The target is a bacterial DUF6795 domain-containing protein.

Target sequence: MFSWLKKYDVHLSPAIHGMVTQDGKPVAGAEVWRELTYDTDFIDKALTGADGSFAFPPKQIRSRKPGGLAEMRTRQVVSVRYNDKQYLLWYLTTSSIQPQQAIVQKLSALHCDLNNEELEQVFPNIEKPDFPHSTFSICRWNDEPLTQRSE

Starting minibinder sequence: SREARLREIFRKHKAVAEEYRMLYEKYGDEFREALLDYLDTITDEGDAWVKLLRFMNKLDRKFGQ

Computed backbone of the complex, before any changes:
């Protein structure tokens, strides 16, 4: 009867660590935005350091929405603004309110050269193997994605 | 045309194209027209893709109520 009053811990994002380069050279002082959406928006910003590095802390909220009737999803967007242009570092949506191992791992080490092409990159979903993850990103990882597309 | 402008953004930014495809399947022409009306207000093409992505998120919340 009172399940709609229950609050859940909703994981919106793990900690994020990354590096921004252009032609392999660090991009310092660039503004990085993290935009997390679950029912409403949660936006924070960071600046790249002298070595091009940036970071965001984990983000979790308390919400009654998981107990409701509507299906909810979390959208994760990370972008960087440099020289009046914006570049996509991470775009992913998920219906999970729990941390997902492959996403945690990928977001722990973003390596993003501004000259890279934005690609759809498909990678294994450890928690639900039948439903691979995909992200759209200029960033690259050591692992080969399941699928890369440049259309 | 406004449609050609949108297609060029989709060509350059696959994430925007994928989000549009999912939301258009859910909401149809009303979503498309709202998005095109918003695109008409954007004058800086360097920022257009991220503004569209953010606006589509707002429309998803509006139409999903």
């Amino acid at each position: 009867m009172f399940s709609w009053l229950k609050k859940y811990d909703v994981h919106l994002s793990p900690a994020i660590h990354g590096m921004v380069t252009q032609d392999g050279k660090p991009v310092a002082g660039a503004e990085v935005w993290r935009e997390l959406t679950y029912d409403t928006d949660f936006i924070d910003k960071a600046l790249t350091g002298a070595d091009g590095s940036f970071a965001f802390p984990p983000k979790q909220i308390r919400s009654r929405k998981p107990g409701g009737l509507a299906e909810m999803r979390t959208r994760q967007v990370v972008s960087v603004r440099y020289n009046d242009k914006q570049y996509l570092l991470w775009y992913l949506t998920t219906s999970s309110i729990q941390p997902q191992q492959a996403i945690v791992q990928k977001l722990s080490a973003l390596h993003c050269d501004l000259n890279n092409e934005e690609l759809e990159q498909v990678f294994p979903n450890i928690e639900k193997p039948d439903f691979p993850h995909s992200t759209f990103s200029i960033c690259r990882w050591n692992d080969e994605p399941l699928t890369q597309r440049s259309e | 045309s406004r449609e050609a402008r949108l297609r060029e953004i989709f060509r350059k930014h696959k994430a925007v194209a994928e989000e549009y495809r999912m939301l258009y399947e859910k909401y149809g022409d009303e979503f498309r027209e709202a998005l095109l009306d918003y695109l008409d207000t954007i004058t800086d093409e360097g920022d257009a893709w991220v503004k569209l992505l953010r606006f589509m998120n707002k429309l998803d919340r509006k139409f999903g109520q």

All structures and binding effects described here are computed, and none has been measured.

## Variant 1: position 15

Binder Ala15, in helix 2, rests against the target's Tyr91 and Phe136, and its backbone hydrogen-bonds to Glu118. What follows from changing alanine 15 to serine?

Prediction: Affinity is essentially unchanged, and the starting design remains the parent sequence. Serine keeps these contacts and adds a hydrogen bond to Glu118, which may only repay the cost of taking its hydroxyl out of water.

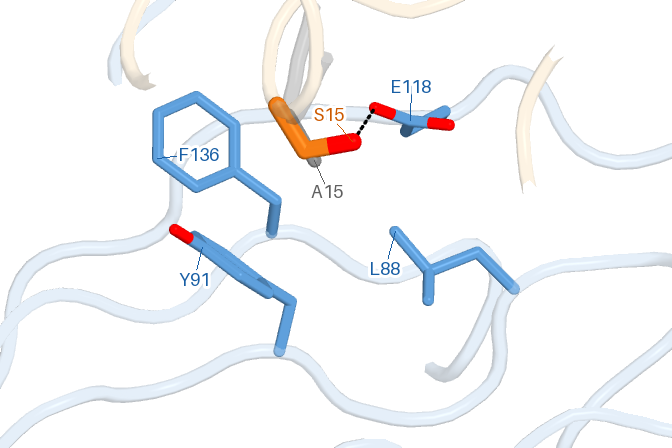
Alanine 15 to serine, with the old side chain gray, the new one orange, and target Leu88, Tyr91, Glu118 and Phe136 blue. These views use one predicted model apiece and draw its polar contacts as dashes; only those that persist from model to model count as bonds in the text.

## Variant 2: positions 19 and 54

Binder Glu19, in helix 2, forms a salt bridge with target Arg75 and hydrogen-bonds to Tyr91. Binder Arg54, in helix 4, lies against target Trp33 and pairs with Glu35. What if we change glutamate 19 to tryptophan and arginine 54 to histidine?

Prediction: The variant underperforms in silico and is dropped. No reliable binding arrangement emerges. Each change removes a charge that complements the target, so either could be responsible.

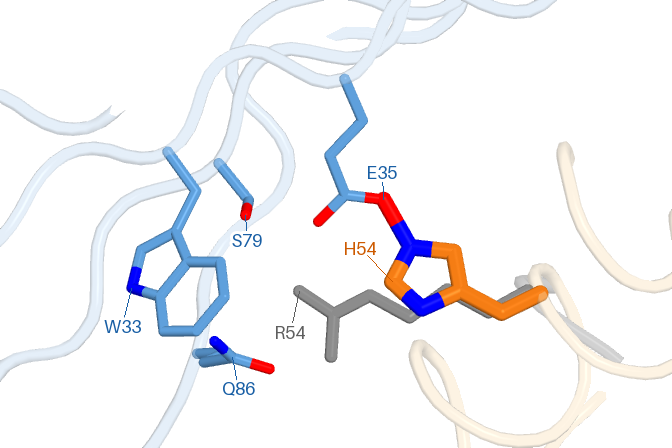
Arginine 54 to histidine, with target Trp33, Glu35, Ser79 and Gln86.

## Variant 3: position 22

Binder Met22, in helix 2, only grazes target Tyr91. Does changing methionine 22 to valine matter?

Prediction: The variant performs about the same in silico, so the parent sequence stays. The binder docks differently, however, with Val22 against target Asp84. The similar result therefore says little about how valine suits the original site.

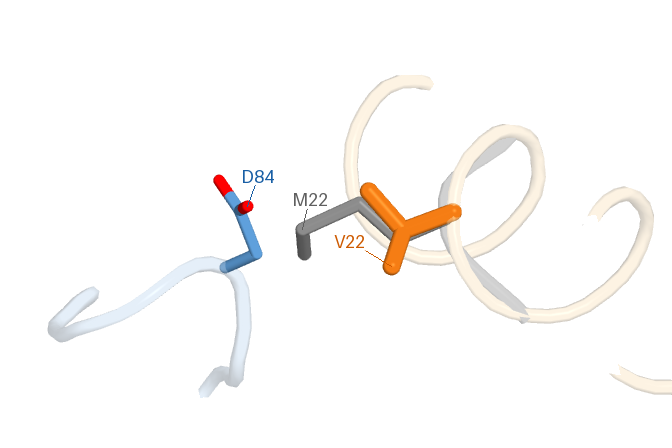
Methionine 22 to valine near target Asp84, with the old binder superimposed on the variant.

## Variant 4: position 49

Binder Trp49, in helix 4, covers target Gln86, Tyr87 and Leu88 and hydrogen-bonds to the Gln86 backbone. What comes of changing tryptophan 49 to valine?

Prediction: There is no clear gain or loss, and tryptophan stays. Valine just brushes Gln86, while binder Leu53 loses touch with target Val77 and binder Asn57 loses its hydrogen bond to Asp41. The contacts do not explain why this costs so little.

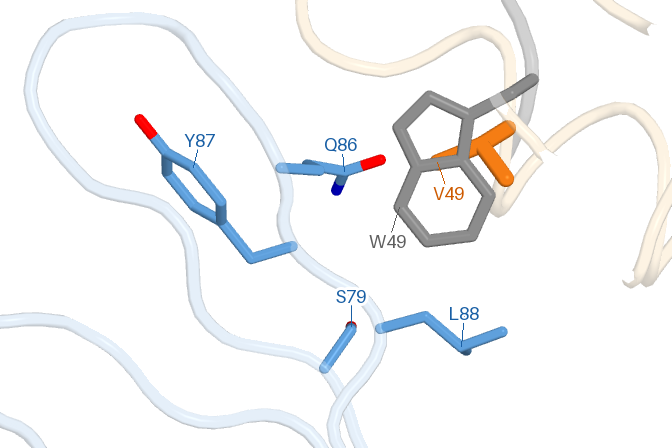
Tryptophan 49 to valine, with target Ser79, Gln86, Tyr87 and Leu88.

## Variant 5: position 13

Binder His13, in a loop just before helix 2, hydrogen-bonds to target Glu118. How does the design respond to changing histidine 13 to arginine?

Prediction: Predicted affinity decreases, and the change is set aside. The binder cannot be placed with confidence. Arginine could in principle pair with glutamate, but its longer side chain may not fit the geometry here.

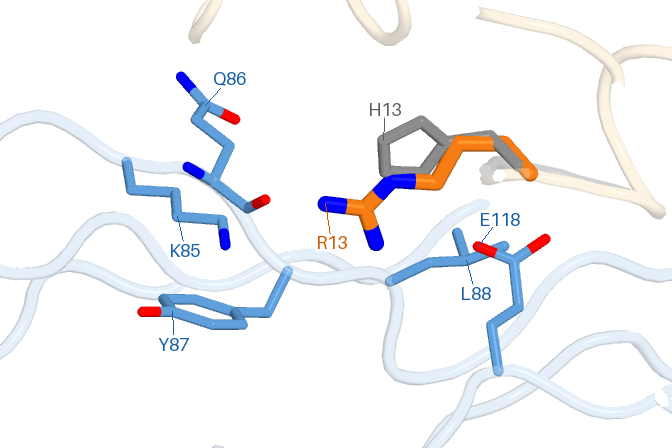
Histidine 13 to arginine, overlaid on the parent sequence's pose, with target Gln86, Tyr87, Leu88 and Glu118.

## Variant 6: position 19

Binder Glu19 pairs with target Arg75, and both touches and hydrogen-bonds to Tyr91. What happens if the only change is glutamate 19 to isoleucine?

Prediction: This is a predicted loss, with no dependable pose, so glutamate stays. Isoleucine offers neither a charge nor a hydrogen-bonding side chain, which suggests that nonpolar packing cannot replace the acid beside Arg75.

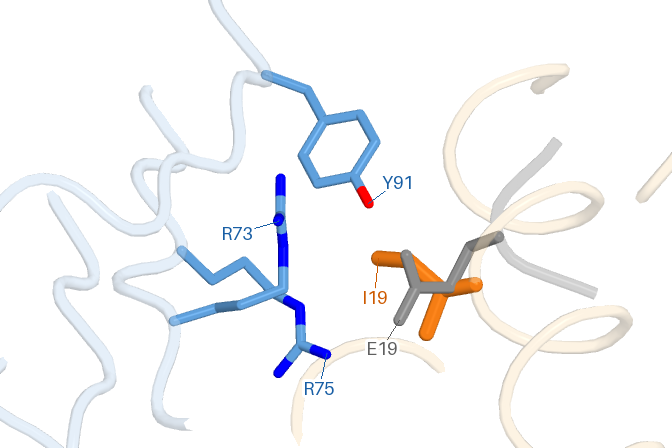
Glutamate 19 to isoleucine, with target Arg73, Arg75 and Tyr91.

## Variant 7: positions 15 and 19

Binder Ala15 sits against target Tyr91 and Phe136, one helical turn from Glu19 and its salt bridge to target Arg75. What if we change alanine 15 to leucine and glutamate 19 to lysine?

Prediction: The pair underperforms in silico and is discarded. The structure of the complex is uncertain. Lysine may repel Arg75 and leucine may crowd the aromatic rings, but their effects cannot be separated.

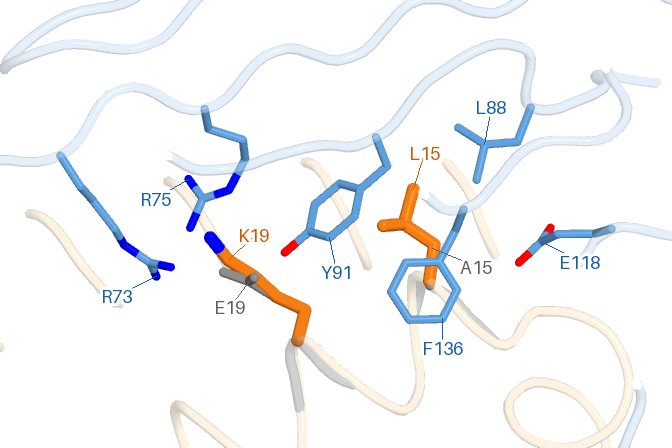
Alanine 15 to leucine and glutamate 19 to lysine, overlaid on the parent sequence's pose, with target Arg75, Tyr91 and Phe136.

## Variant 8: positions 47 and 49

Binder Asp47, in a loop, forms a salt bridge with target Arg81, while binder Trp49 lies along the target strand from Gln86 to Leu88. What results from changing aspartate 47 to proline and tryptophan 49 to histidine?

Prediction: Predicted affinity decreases, and neither change is kept. No convincing pose is found. Valine was tolerated at 49, so suspicion leans toward proline, which removes a charge and constrains the backbone, though histidine is not ruled out.

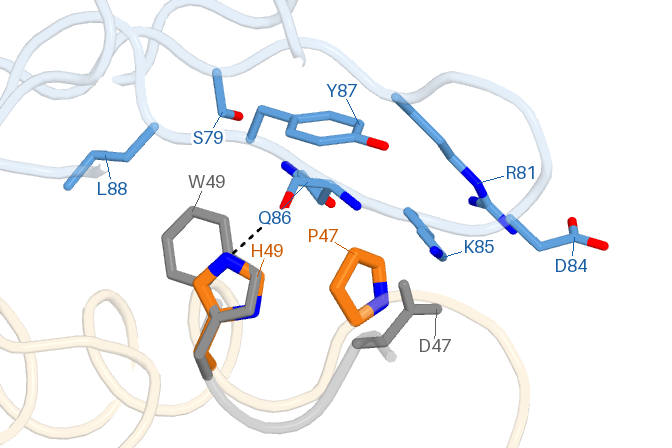
Aspartate 47 to proline and tryptophan 49 to histidine, with target Arg81, Gln86, Tyr87 and Leu88.

## Variant 9: positions 22 and 60

Binder Met22 makes only glancing contact with target Tyr91, and binder Asp60, in helix 4, pairs with target Arg75. What is the effect of changing methionine 22 to tyrosine and aspartate 60 to glutamate?

Prediction: The predicted gain is large, and this variant becomes the parent sequence. Tyr22 lies against target Arg73, Glu60 forms salt bridges with Arg73 and Arg75, and binder Glu19 now also presses against Arg75. Aromatic rings pack well on arginine, and glutamate reaches farther than aspartate. Engaging Arg73 is a plausible explanation, though neither change can take the credit alone.

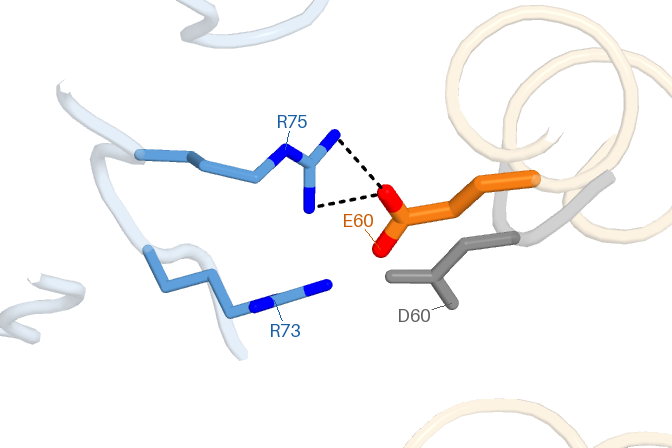
Aspartate 60 to glutamate, with target Arg73 and Arg75.

## Variant 10: positions 19 and 61

Binder Glu19 now pairs with target Arg73 and Arg75, and binder Arg61, in helix 4, with target Asp41. What if we change glutamate 19 to glutamine and arginine 61 to glutamine?

Prediction: Predicted affinity decreases sharply, so both charged residues stay. The binder's placement becomes unreliable. Glutamine can hydrogen-bond but cannot form salt bridges, so lost charge at either or both positions is the likely cause.

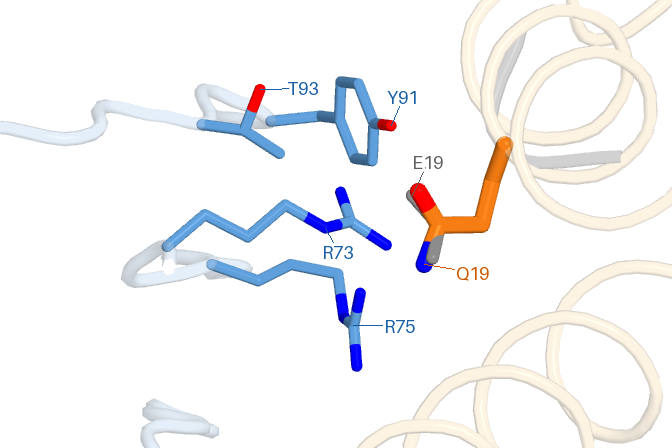
Glutamate 19 to glutamine, overlaid on the parent sequence's pose, with target Arg73, Arg75 and Tyr91.

## Variant 11: position 50

Binder Val50, in helix 4, touches target Gln86. What does changing valine 50 to isoleucine do?

Prediction: The variant outperforms in silico and becomes the parent sequence. Ile50 still touches Gln86, and binder Arg61 gains a hydrogen bond to the backbone of target Asp39. The extra carbon may fill the space better or subtly reseat the helix.

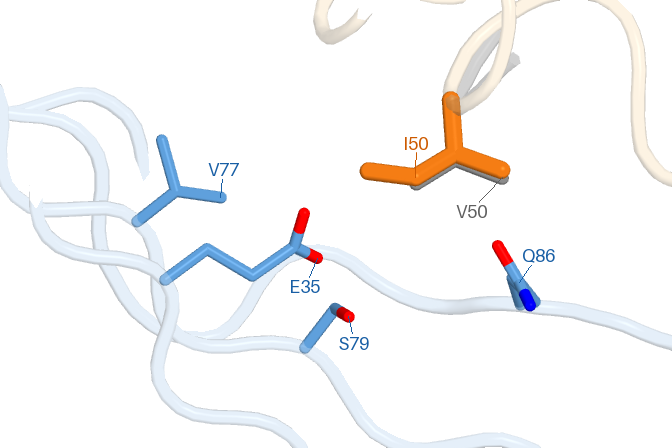
Valine 50 to isoleucine, with target Glu35, Val77, Ser79 and Gln86.

## Variant 12: position 15

Binder Ala15 still meets target Tyr91, Phe136 and Glu118. How does changing alanine 15 to serine fare in the current parent sequence?

Prediction: Here it brings a predicted loss, and alanine stays. Ser15 and binder His13 gain hydrogen bonds to Glu118. Elsewhere, binder Glu19 stops packing against target Arg75, Leu53 loses a backbone hydrogen bond to Arg75, and Asn57 loses its bond to Asp41. The local gain may come at the expense of the wider fit, so a change that is neutral in one background can cost in another.

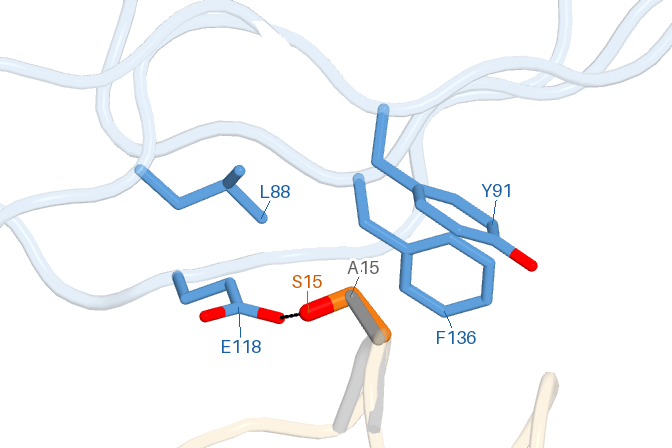
Alanine 15 to serine, with target Leu88, Tyr91, Glu118 and Phe136.

## Variant 13: position 54

Binder Arg54 rests on target Trp33 and forms a salt bridge with Glu35. What follows from changing arginine 54 to phenylalanine?

Prediction: The variant underperforms in silico by a wide margin and is dropped. The binder shifts, Phe54 touches Glu35 but not Trp33, and binder Glu19 no longer packs against target Arg75. Arginine probably suits this site because it can both lie against a ring and pair with an acid.

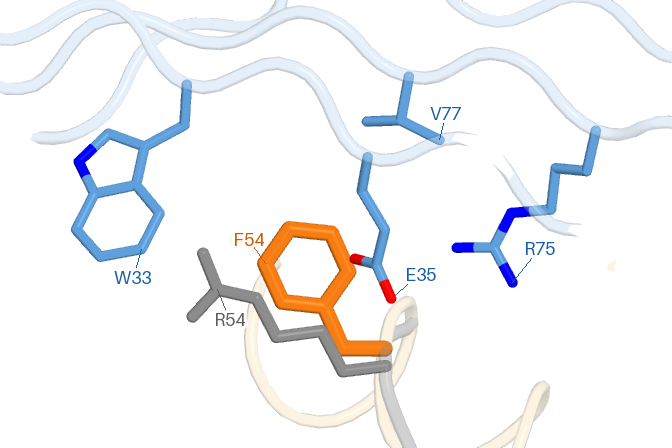
Arginine 54 to phenylalanine, with target Trp33, Glu35, Arg75 and Val77.

## Variant 14: position 53

Binder Leu53, in helix 4, contacts target Val77 and makes a backbone hydrogen bond to Arg75. What comes of changing leucine 53 to phenylalanine?

Prediction: Predicted affinity holds about level, and leucine stays. Phe53 keeps those contacts and adds packing against Arg75 and Tyr91. However, binder Glu19 loses its packing against Tyr91, and Arg61 its hydrogen bond to target Asp39, so the gains and losses may cancel.

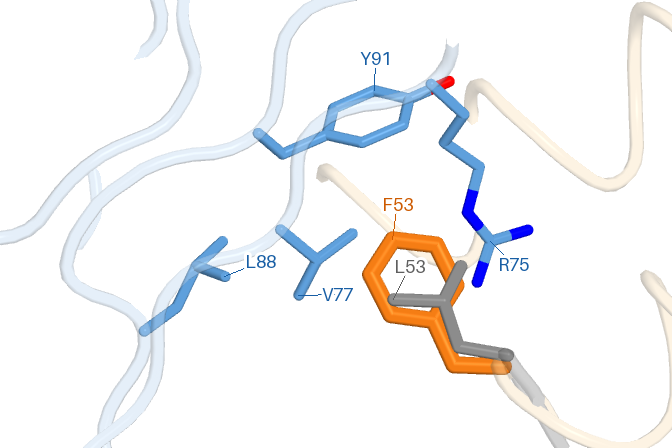
Leucine 53 to phenylalanine, with target Arg75, Val77, Leu88 and Tyr91.

## Variant 15: positions 23 and 50

Binder Leu23, in helix 2, skims target Arg73, and binder Ile50 sits against target Gln86. What if we change leucine 23 to phenylalanine and isoleucine 50 to glutamate?

Prediction: The predicted loss is large, and the parent sequence stands. There is no trustworthy pose to inspect. A charge may be unwelcome where valine and isoleucine both fit, but the bulkier residue at 23 could also be responsible.

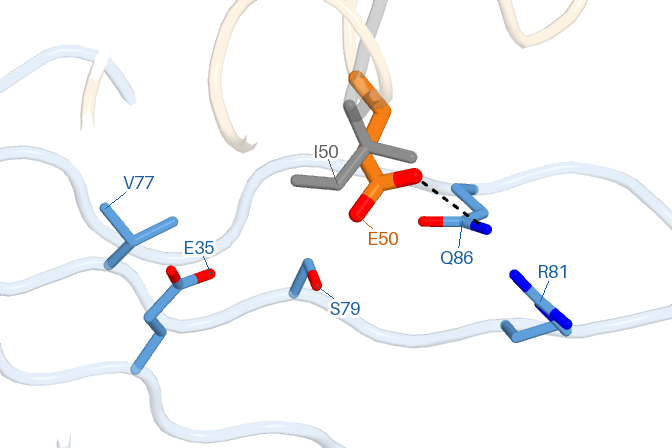
Isoleucine 50 to glutamate, with target Glu35, Val77, Ser79 and Gln86.

## Variant 16: position 18

Binder Glu18, in helix 2, lies against target Tyr91 and Phe136. What is the effect of changing glutamate 18 to histidine?

Prediction: Predicted affinity increases, and the change is kept. His18 retains both contacts and adds a hydrogen bond to Tyr91, although binder Glu19 gives up its packing against target Arg75. A polar ring probably suits this aromatic patch better than a carboxylate with no salt-bridge partner.

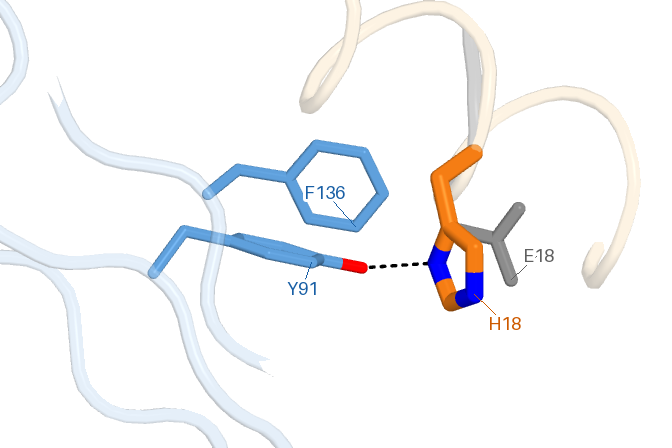
Glutamate 18 to histidine, with target Tyr91 and Phe136.

## What the predictions favor

The best design is variant 16, which carries His18, Tyr22, Ile50 and Glu60. It far outperforms the starting design in silico, and its interface is modelled with confidence.

Final sequence: SREARLREIFRKHKAVAHEYRYLYEKYGDEFREALLDYLDTITDEGDAWIKLLRFMNKLERKFGQ

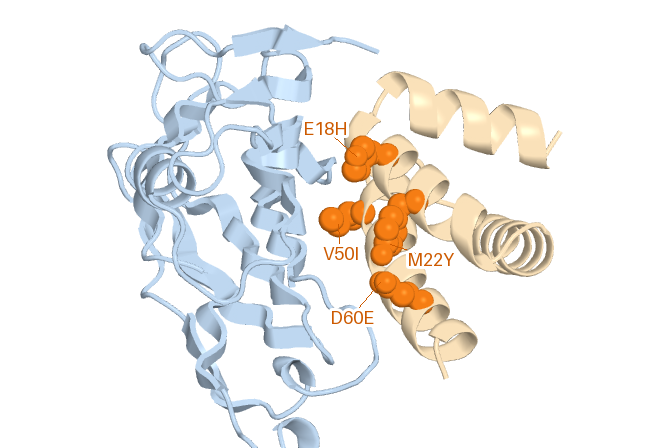
The final complex, with the target pale blue, the binder pale orange, and side chains that differ from the start as orange spheres.

The predictions favor complementary charges across the interface. Binder Glu19 pairs with target Arg73 and Arg75, and the combination of Tyr22 and Glu60 also engages Arg73. Along helix 4, Arg54 meets target Trp33 and Glu35, Arg61 pairs with Asp41, and Asn57 hydrogen-bonds to Thr37, Asp41 and Arg75.

At the target's aromatic patch of Tyr91 and Phe136, they favor a small nonpolar residue at binder position 15 and a hydrogen-bonding ring at 18, with the backbone at 14 and 15 bonded to target Glu118. Isoleucine is preferred to valine at 50, beside target Gln86. Position 53 accepts leucine or phenylalanine against target Val77, and Trp49, despite its broad contact, gave way to valine at little predicted cost in the starting design.

The predictions argue against arginine at 13, serine at 15 in the improved binder, and replacing Arg54. They argue most consistently against removing the acid at 19: every variant that does so underperforms in silico, although only isoleucine was tried there alone.